The target was a DUF2007 domain-containing protein from Bacteroidia.

Target sequence: MTNHEDLILLFTGSEINANILKEILNDNQIGCLVKNEMRSGLTAGFGGGYPEAEASLYVTNEHFERAKVLLDEFLKSFDSE

Starting nanobody, numbered sequentially along the chain: QVQLVESGGGLVQAGGSLRLSCAASGRTLRNYGVGWFRQAQGKEREFVATIGSRNDETYYTNSVKGRFTISRDDATNTVYLQMNSLKPEDTAIYYCAAITRTRGSGSYRYDLEYYWGQGTQVTVSS

The predicted pose of the binder on its target:
């Protein structure tokens, strides 16, 4: 058993996607923290970087497994078959 | 490559309705998820509603639940956002985006790509 009351990284990617996942988690009573990782690379990669700013999303150890399932289902909804 | 054109924005009084359209060309939207996003002056772009590519699973930001409805019509290659009971706080530039999962990152991390339209202004007066 670990005493990881600490936040565990669930997701890293675009800020837009982090915010969508945040709403999904909140709808399922899972609290989370989104940290923005935006950098000056926004200006250096100007061809298409605006909505693609980096973000990291954290959940508690208690919620991690359930949050992971919701993340996997969210990403799966954008699979083309 | 998919190209998107939004339309249907405009000036409307509080309590009114607007229907935004996002017409796609170049590729069918059948293989894309689609989302509506908005950006008010001085604020970050926020998601409004998404609809998945494989199913009709939809997600809405809390402030629009019960008032906005996203839908898709694959026969006309168009996605809509029906906006009812509009409030001044809904004033923003609204963007649609085609969303696809990419294989490029290779990690368990997030691998979505977004193809953005140019936006349409919605202004709700009180």
């Amino acid at each position: 058993m670990t005493n990881h009351e600490d936040l565990i990284l669930l997701f890293t990617g675009s800020e837009i996607n982090a915010n969508i996942l945040k709403e999904i988690l909140n709808d399922n009573q899972i609290g989370c923290l989104v940290k923005n990782e935006m950098r000056s690379g926004l200006t250096a990669g100007f061809g298409g970087g605006y909505p693609e700013a980096e973000a990291s999303l954290y959940v508690t150890n208690e919620h991690f497994e359930r949050a992971k399932v919701l993340l996997d289902e969210f990403l799966k909804s954008f699979d083309s078959e | 490559q998919v190209q998107l054109v939004e339309s249907g924005g405009g000036l409307v009084q509080a309590g009114g309705s607007l229907r935004l359209s996002c017409a796609a060309s170049g590729r069918t939207l059948r293989n894309y998820g689609v989302g509506w996003f908005r950006q008010a002056q001085g604020k970050e772009r926020e998601f409004v509603a998404t609809i998945g590519s494989r199913n009709d699973e939809t997600y809405y930001t809390n402030s629009v639940k019960g008032r906005f409805t996203i839908s898709r019509d694959d026969a006309t290659n168009t996605v809509y956002l029906q906006m009812n009971s509009l409030k001044p706080e809904d004033t923003a530039i609204y963007y649609c985006a085609a969303i696809t999962r990419t294989r490029g990152s290779g990690s368990y991390r997030y691998d979505l790509e977004y193809y953005w339209g140019q936006g349409t202004q919605v202004t709700v007066s009180s």

All structures and effects on binding described here were computed, not measured.

The first variant, S53T in CDR2, left the modelled interface about as good as before. Ser53 had hydrogen-bonded to the backbone of the target's Ser77 and Asp79. Threonine kept only the backbone-to-backbone bond with Ser77, at no evident cost, and the parent sequence stayed unchanged.

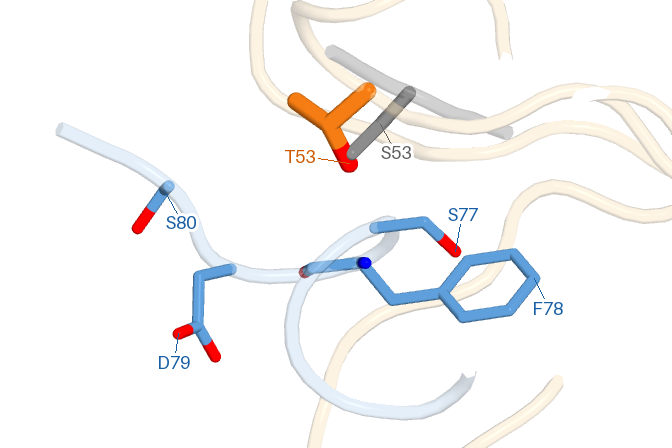
S53T beside target residues Ser77 to Ser80, with the old side chain in gray, the new one in orange and the target in blue. Throughout, dashed lines are the polar contacts of just the one model drawn; the description keeps to bonds found in a majority of the models.

L112F, in CDR3, was predicted to improve binding. Leucine had rested against the target's Asn17, Phe74, Leu75 and Phe78. Phenylalanine exchanged Phe74 for Phe11, while the binder's Tyr108 and Tyr110 gained contacts with the target's Phe64 and Leu71. The larger ring probably fitted this hydrophobic patch better, and it became part of the parent sequence.

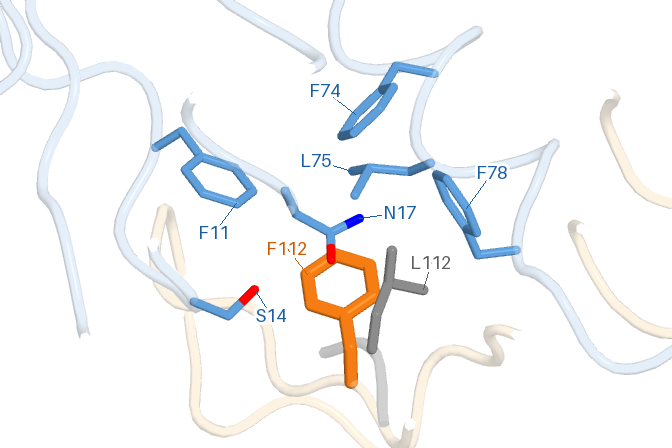
L112F among the target's Phe11, Asn17, Phe74, Leu75 and Phe78.

With N55Y in CDR2, predicted binding hardly moved. Asparagine had only grazed the target's Ser77, and tyrosine found no lasting partner, although the binder's Glu57 picked up a hydrogen bond to that serine. The substitution was not kept.

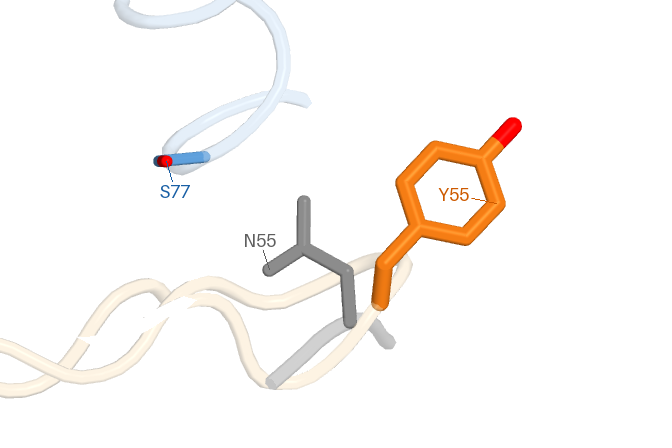
N55Y near the target's Ser77.

The CDR3 substitution Y110Q was expected to hurt. Tyr110 had lain against the target's Phe11, Leu71 and Leu75 and formed a backbone hydrogen bond with Thr12. Glutamine lost the Leu71 contact, and the binder's Tyr108 lost Phe64. A flexible, polar side chain was probably a poor replacement for a ring on this nonpolar surface, so tyrosine stayed.

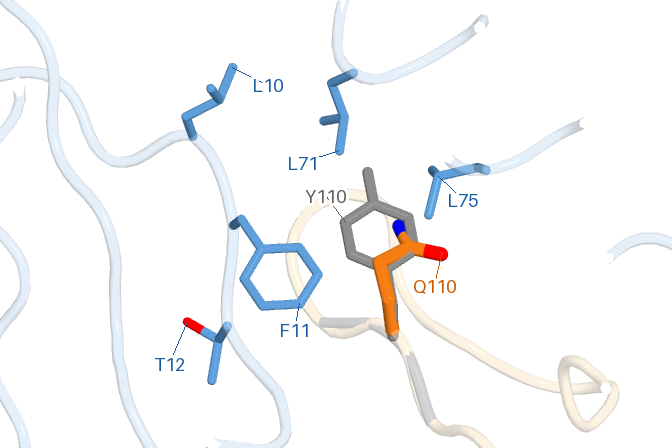
Y110Q with the target's Phe11, Thr12, Leu71 and Leu75.

Y110F was also expected to give a weaker binder and was dropped. The ring kept tyrosine's hydrophobic partners and added the target's Asn17, but the backbone bond to Thr12 disappeared. The binder's Tyr108 and Phe112 also lost the target's Leu9 and Phe11, respectively. Removing the hydroxyl may have shifted the loop, and new hydrogen bonds from the binder's Asn62 to the target's Glu23 did not compensate.

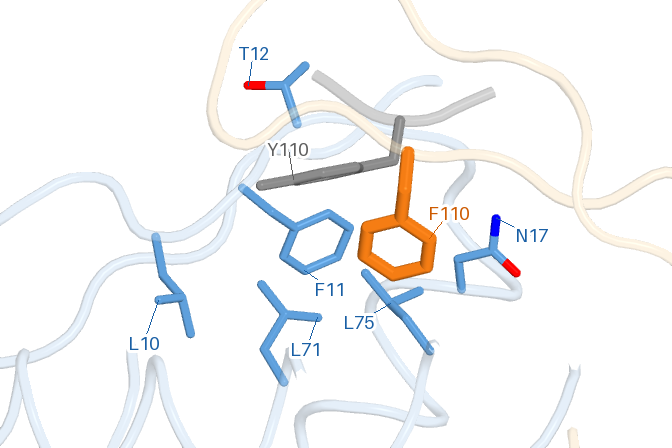
Y110F with the target's Phe11, Thr12, Asn17, Leu71 and Leu75.

When R101S and Y114L were made together in CDR3, the modelled interface deteriorated sharply. Arg101 had touched the target's Leu75 and Phe78, bonded to the Phe78 backbone and formed a salt bridge with Asp79. Tyr114 had hydrogen-bonded to the target's Ser14 and Asn17 and leaned on Ile16. The variant could not be placed reliably on the target, and either substitution could have been responsible. Neither was kept.

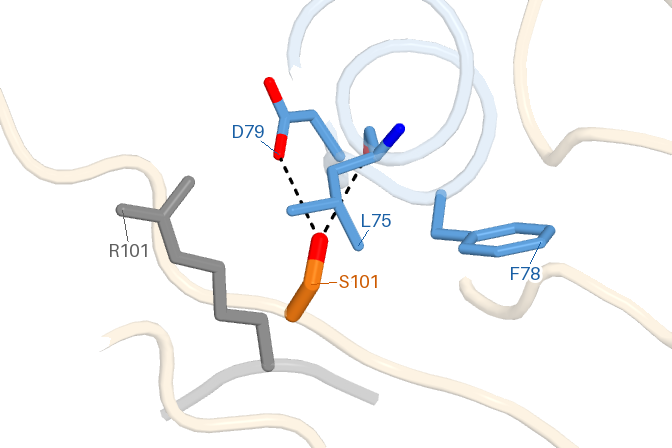
R101S by the target's Leu75, Phe78 and Asp79.

R109M, also in CDR3, was predicted to impair binding severely and was discarded. Arginine had formed a salt bridge with the target's Glu54, despite sitting near the like-charged Arg39. Methionine touched Glu54 and Thr12 but had no charge to offer, and the binder's Tyr108 and Phe112 lost hydrophobic contacts. The salt bridge probably mattered more than the repulsion.

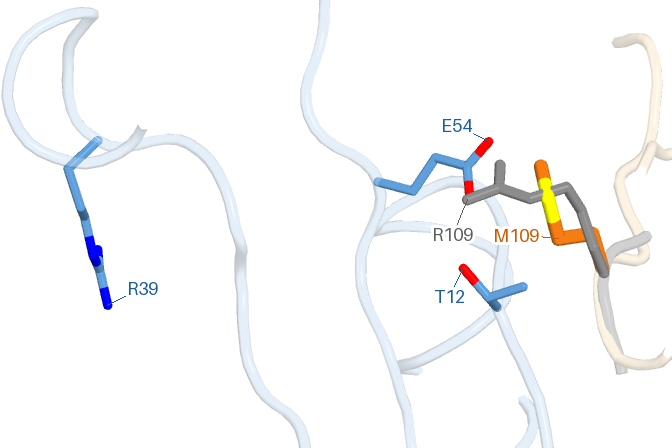
R109M near the target's Thr12, Arg39 and Glu54.

Combining R54L in CDR2 with Y114F in CDR3 was expected to give a much weaker binder. Arg54 had touched the target's Glu81, while Tyr114 had hydrogen-bonded to Ser14 and Asn17. No dependable binding arrangement emerged. Loss of the tyrosine hydroxyl was a plausible cause, but the pair did not isolate it, and both were set aside.

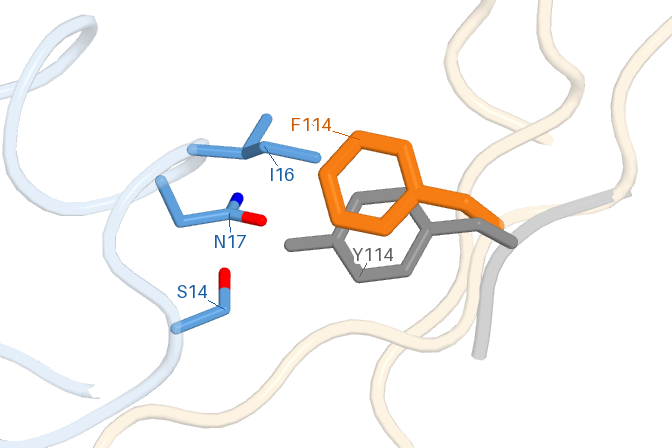
Y114F near the target's Ser14, Ile16 and Asn17, with the variant overlaid on the earlier design's pose.

Y108F, in CDR3, was expected neither to help nor to hurt. Phenylalanine lost tyrosine's contact with the target's Phe64 but still covered Leu9 and Leu10 and kept the backbone bond to Thr12. The hydroxyl appeared dispensable here, though with nothing gained the parent sequence retained tyrosine.

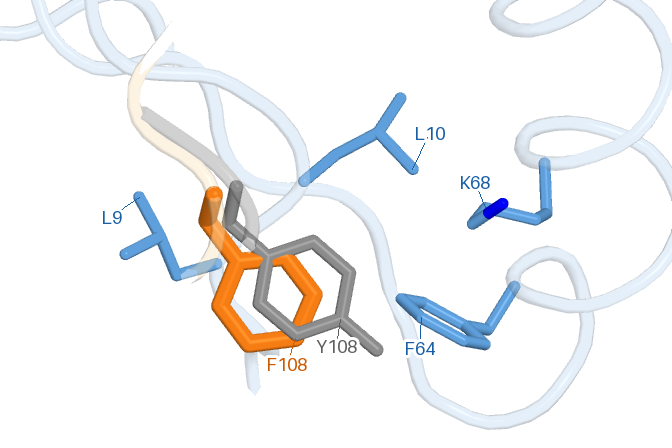
Y108F with the target's Leu9, Leu10, Phe64 and Lys68.

The modelled interface deteriorated with F112M. Like the original leucine, methionine touched the target's Phe74 instead of Phe11. The binder's Tyr108 also lost the target's Phe64, and Tyr114 lost its hydrogen bond to Ser14. Both aliphatic residues had now trailed phenylalanine, suggesting that the ring's shape mattered beyond its hydrophobicity. Phe112 remained.

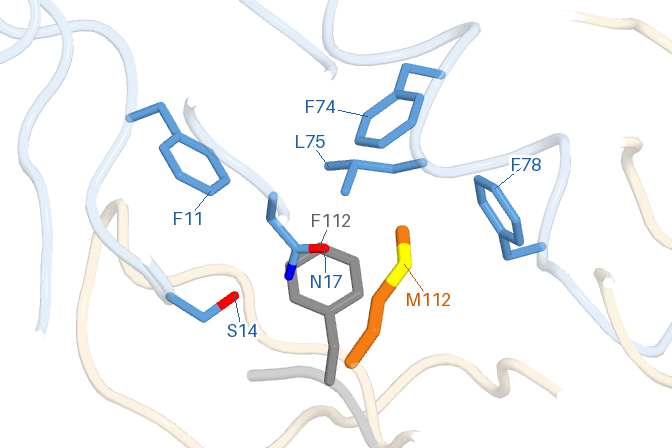
F112M among the target's Phe11, Asn17, Phe74, Leu75 and Phe78.

Y110I was predicted to impair binding greatly and was not adopted. Where tyrosine had spanned the target's Phe11, Leu71 and Leu75, the isoleucine variant gave no trustworthy model of the complex. A shorter, branched side chain may have been unable to cover the same surface.

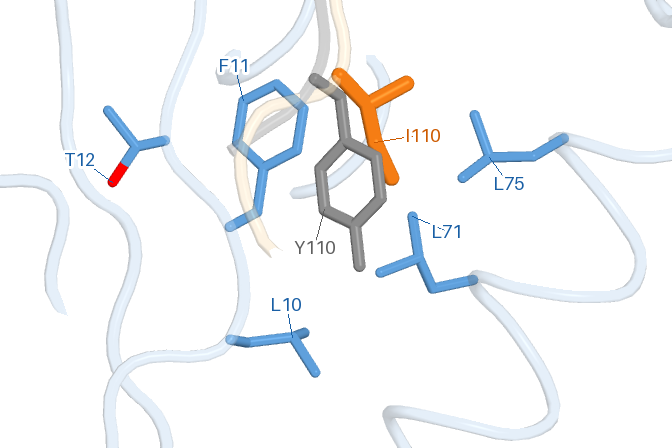
Y110I with the target's Phe11, Thr12, Leu71 and Leu75.

R101N was expected to hurt badly. Asparagine preserved the contact and backbone bond with the target's Phe78 but lost both Leu75 and the salt bridge to Asp79. This single substitution suggested that arginine's reach, its charge or both were important, and Arg101 stayed.

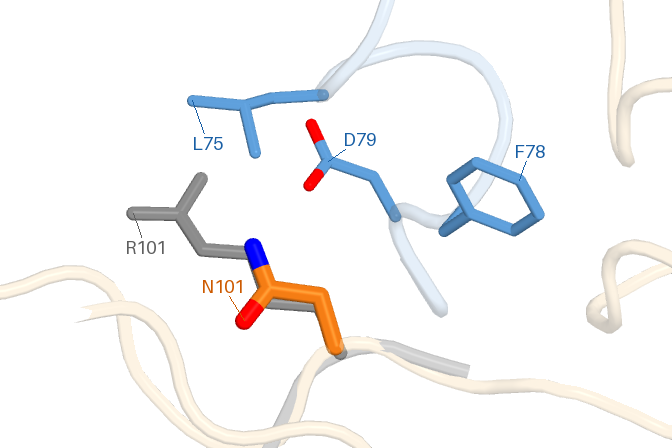
R101N by the target's Leu75, Phe78 and Asp79.

Next door, T100K was expected to make a stronger binder. Threonine had hydrogen-bonded to the backbone of the target's Phe78, whereas lysine rested against Ser80. That exchange did not obviously explain the gain. Extra positive charge may have suited the target's acidic tail, which includes Asp79 and Glu81, although no new salt bridge appeared. Lys100 joined the parent sequence.

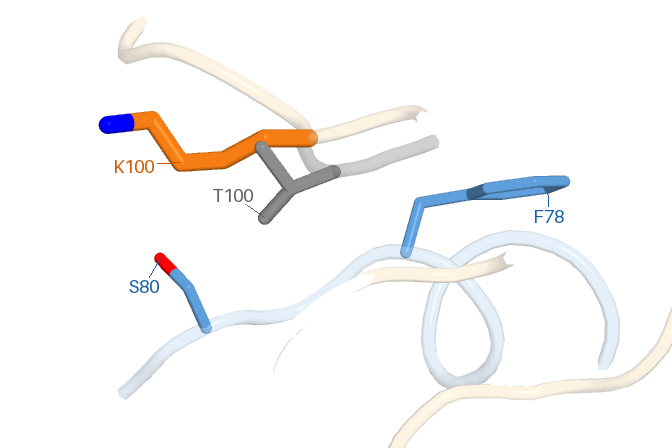
T100K beside the target's Phe78 and Ser80.

Y110T caused a steep deterioration in the modelled interface and was rejected. Threonine kept the backbone bond to the target's Thr12 and the Leu75 contact but no longer reached Phe11 or Leu71. The binder's Phe112 and Tyr114 also lost the target's Phe11 and Ser14, respectively, as though Tyr110 had been steadying its neighbors.

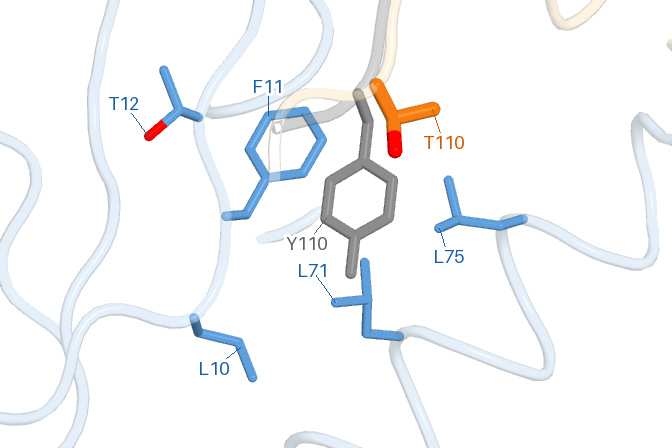
Y110T with the target's Phe11, Thr12, Leu71 and Leu75.

The CDR2 pair R54I and E57K was predicted to improve binding. Arg54 had no persistent partner in this parent sequence, whereas isoleucine settled against the target's Ser80 and Glu81. Glu57 had sat close to the target's Glu73, and lysine removed that pairing of negative charges while only brushing Ser77. Better packing, less repulsion or both could have accounted for the gain, and both substitutions were carried forward.

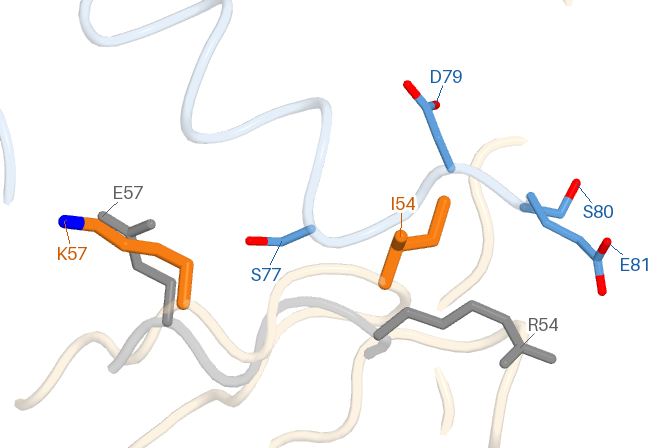
R54I and E57K near the target's Ser77, Asp79, Ser80 and Glu81.

Y108E with Y110S, in CDR3, was expected to give a far weaker binder. Both positions kept their backbone bonds to the target's Thr12. However, glutamate gave up Tyr108's contacts with Leu9, Leu10, Phe64 and Lys68, and serine gave up Tyr110's with Phe11 and Leu71. Backbone pairing apparently could not make up for the lost side-chain contacts, though each substitution's share was unknown. Both tyrosines stayed.

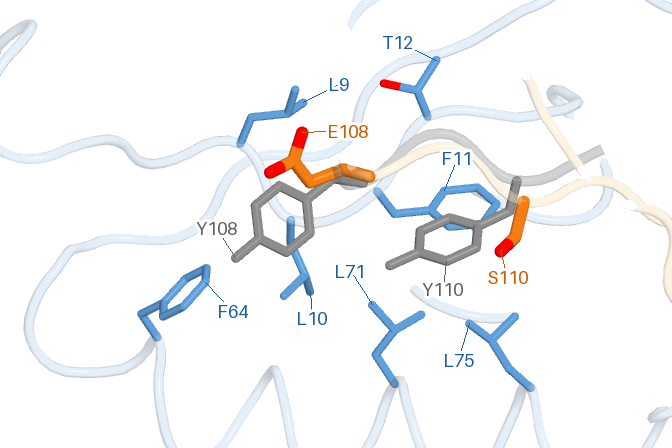
Y108E and Y110S with the target's Leu9 to Thr12, Phe64, Leu71 and Leu75.

G33S in CDR1, together with Y59I in CDR2, was predicted to impair binding heavily. Gly33 had paired backbone to backbone with the target's Ser77. Serine still bonded to that residue's backbone and also touched Phe78, while the binder's Arg101 lost its hold on Phe78. At position 59, isoleucine kept tyrosine's contact with the target's Ile24 but lost Phe74. Crowding at 33 or a gap at 59 may have been to blame, and neither substitution was kept.

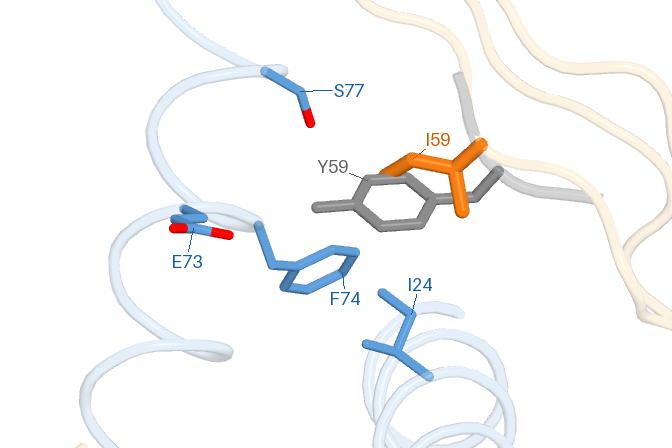
Y59I near the target's Ile24, Glu73, Phe74 and Ser77.

The best design overall carried R54I, E57K, T100K and L112F. It was expected to be a much stronger binder than the starting nanobody, though confidence in its modelled interface was only moderate.

Final sequence: QVQLVESGGGLVQAGGSLRLSCAASGRTLRNYGVGWFRQAQGKEREFVATIGSINDKTYYTNSVKGRFTISRDDATNTVYLQMNSLKPEDTAIYYCAAIKRTRGSGSYRYDFEYYWGQGTQVTVSS

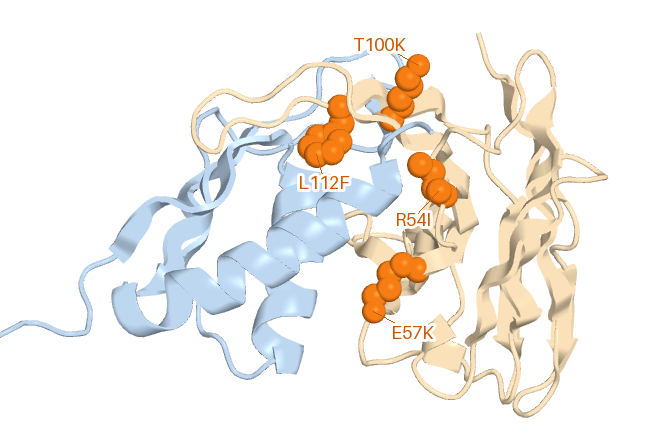
The whole final complex, with the target in pale blue, the binder in pale orange and side chains that differ from the start as orange spheres.

The predictions favored a CDR3 that paired its backbone with the target's Thr12 and covered the surrounding hydrophobic surface with rings. That meant tyrosine specifically at binder position 110, phenylalanine at 112, and either at 108. They also favored arginines at 101 and 109, facing the target's Asp79 and Glu54. Lys100 was preferred near the acidic tail, as was the combination of Ile54 and Lys57.

The binder's Tyr114, Tyr59 and Gly33 looked worth preserving, although they were changed only in pairs. Its framework residues Phe37, Phe47 and Trp116 covered the target's helix around Ile16 and Ile20, and Lys65 paired with Asp27, but these went untested. The changes tried at binder positions 53 and 55 made little difference. The clearest things to avoid, by these predictions, were shrinking Tyr110 and neutralizing either of the two salt-bridging arginines.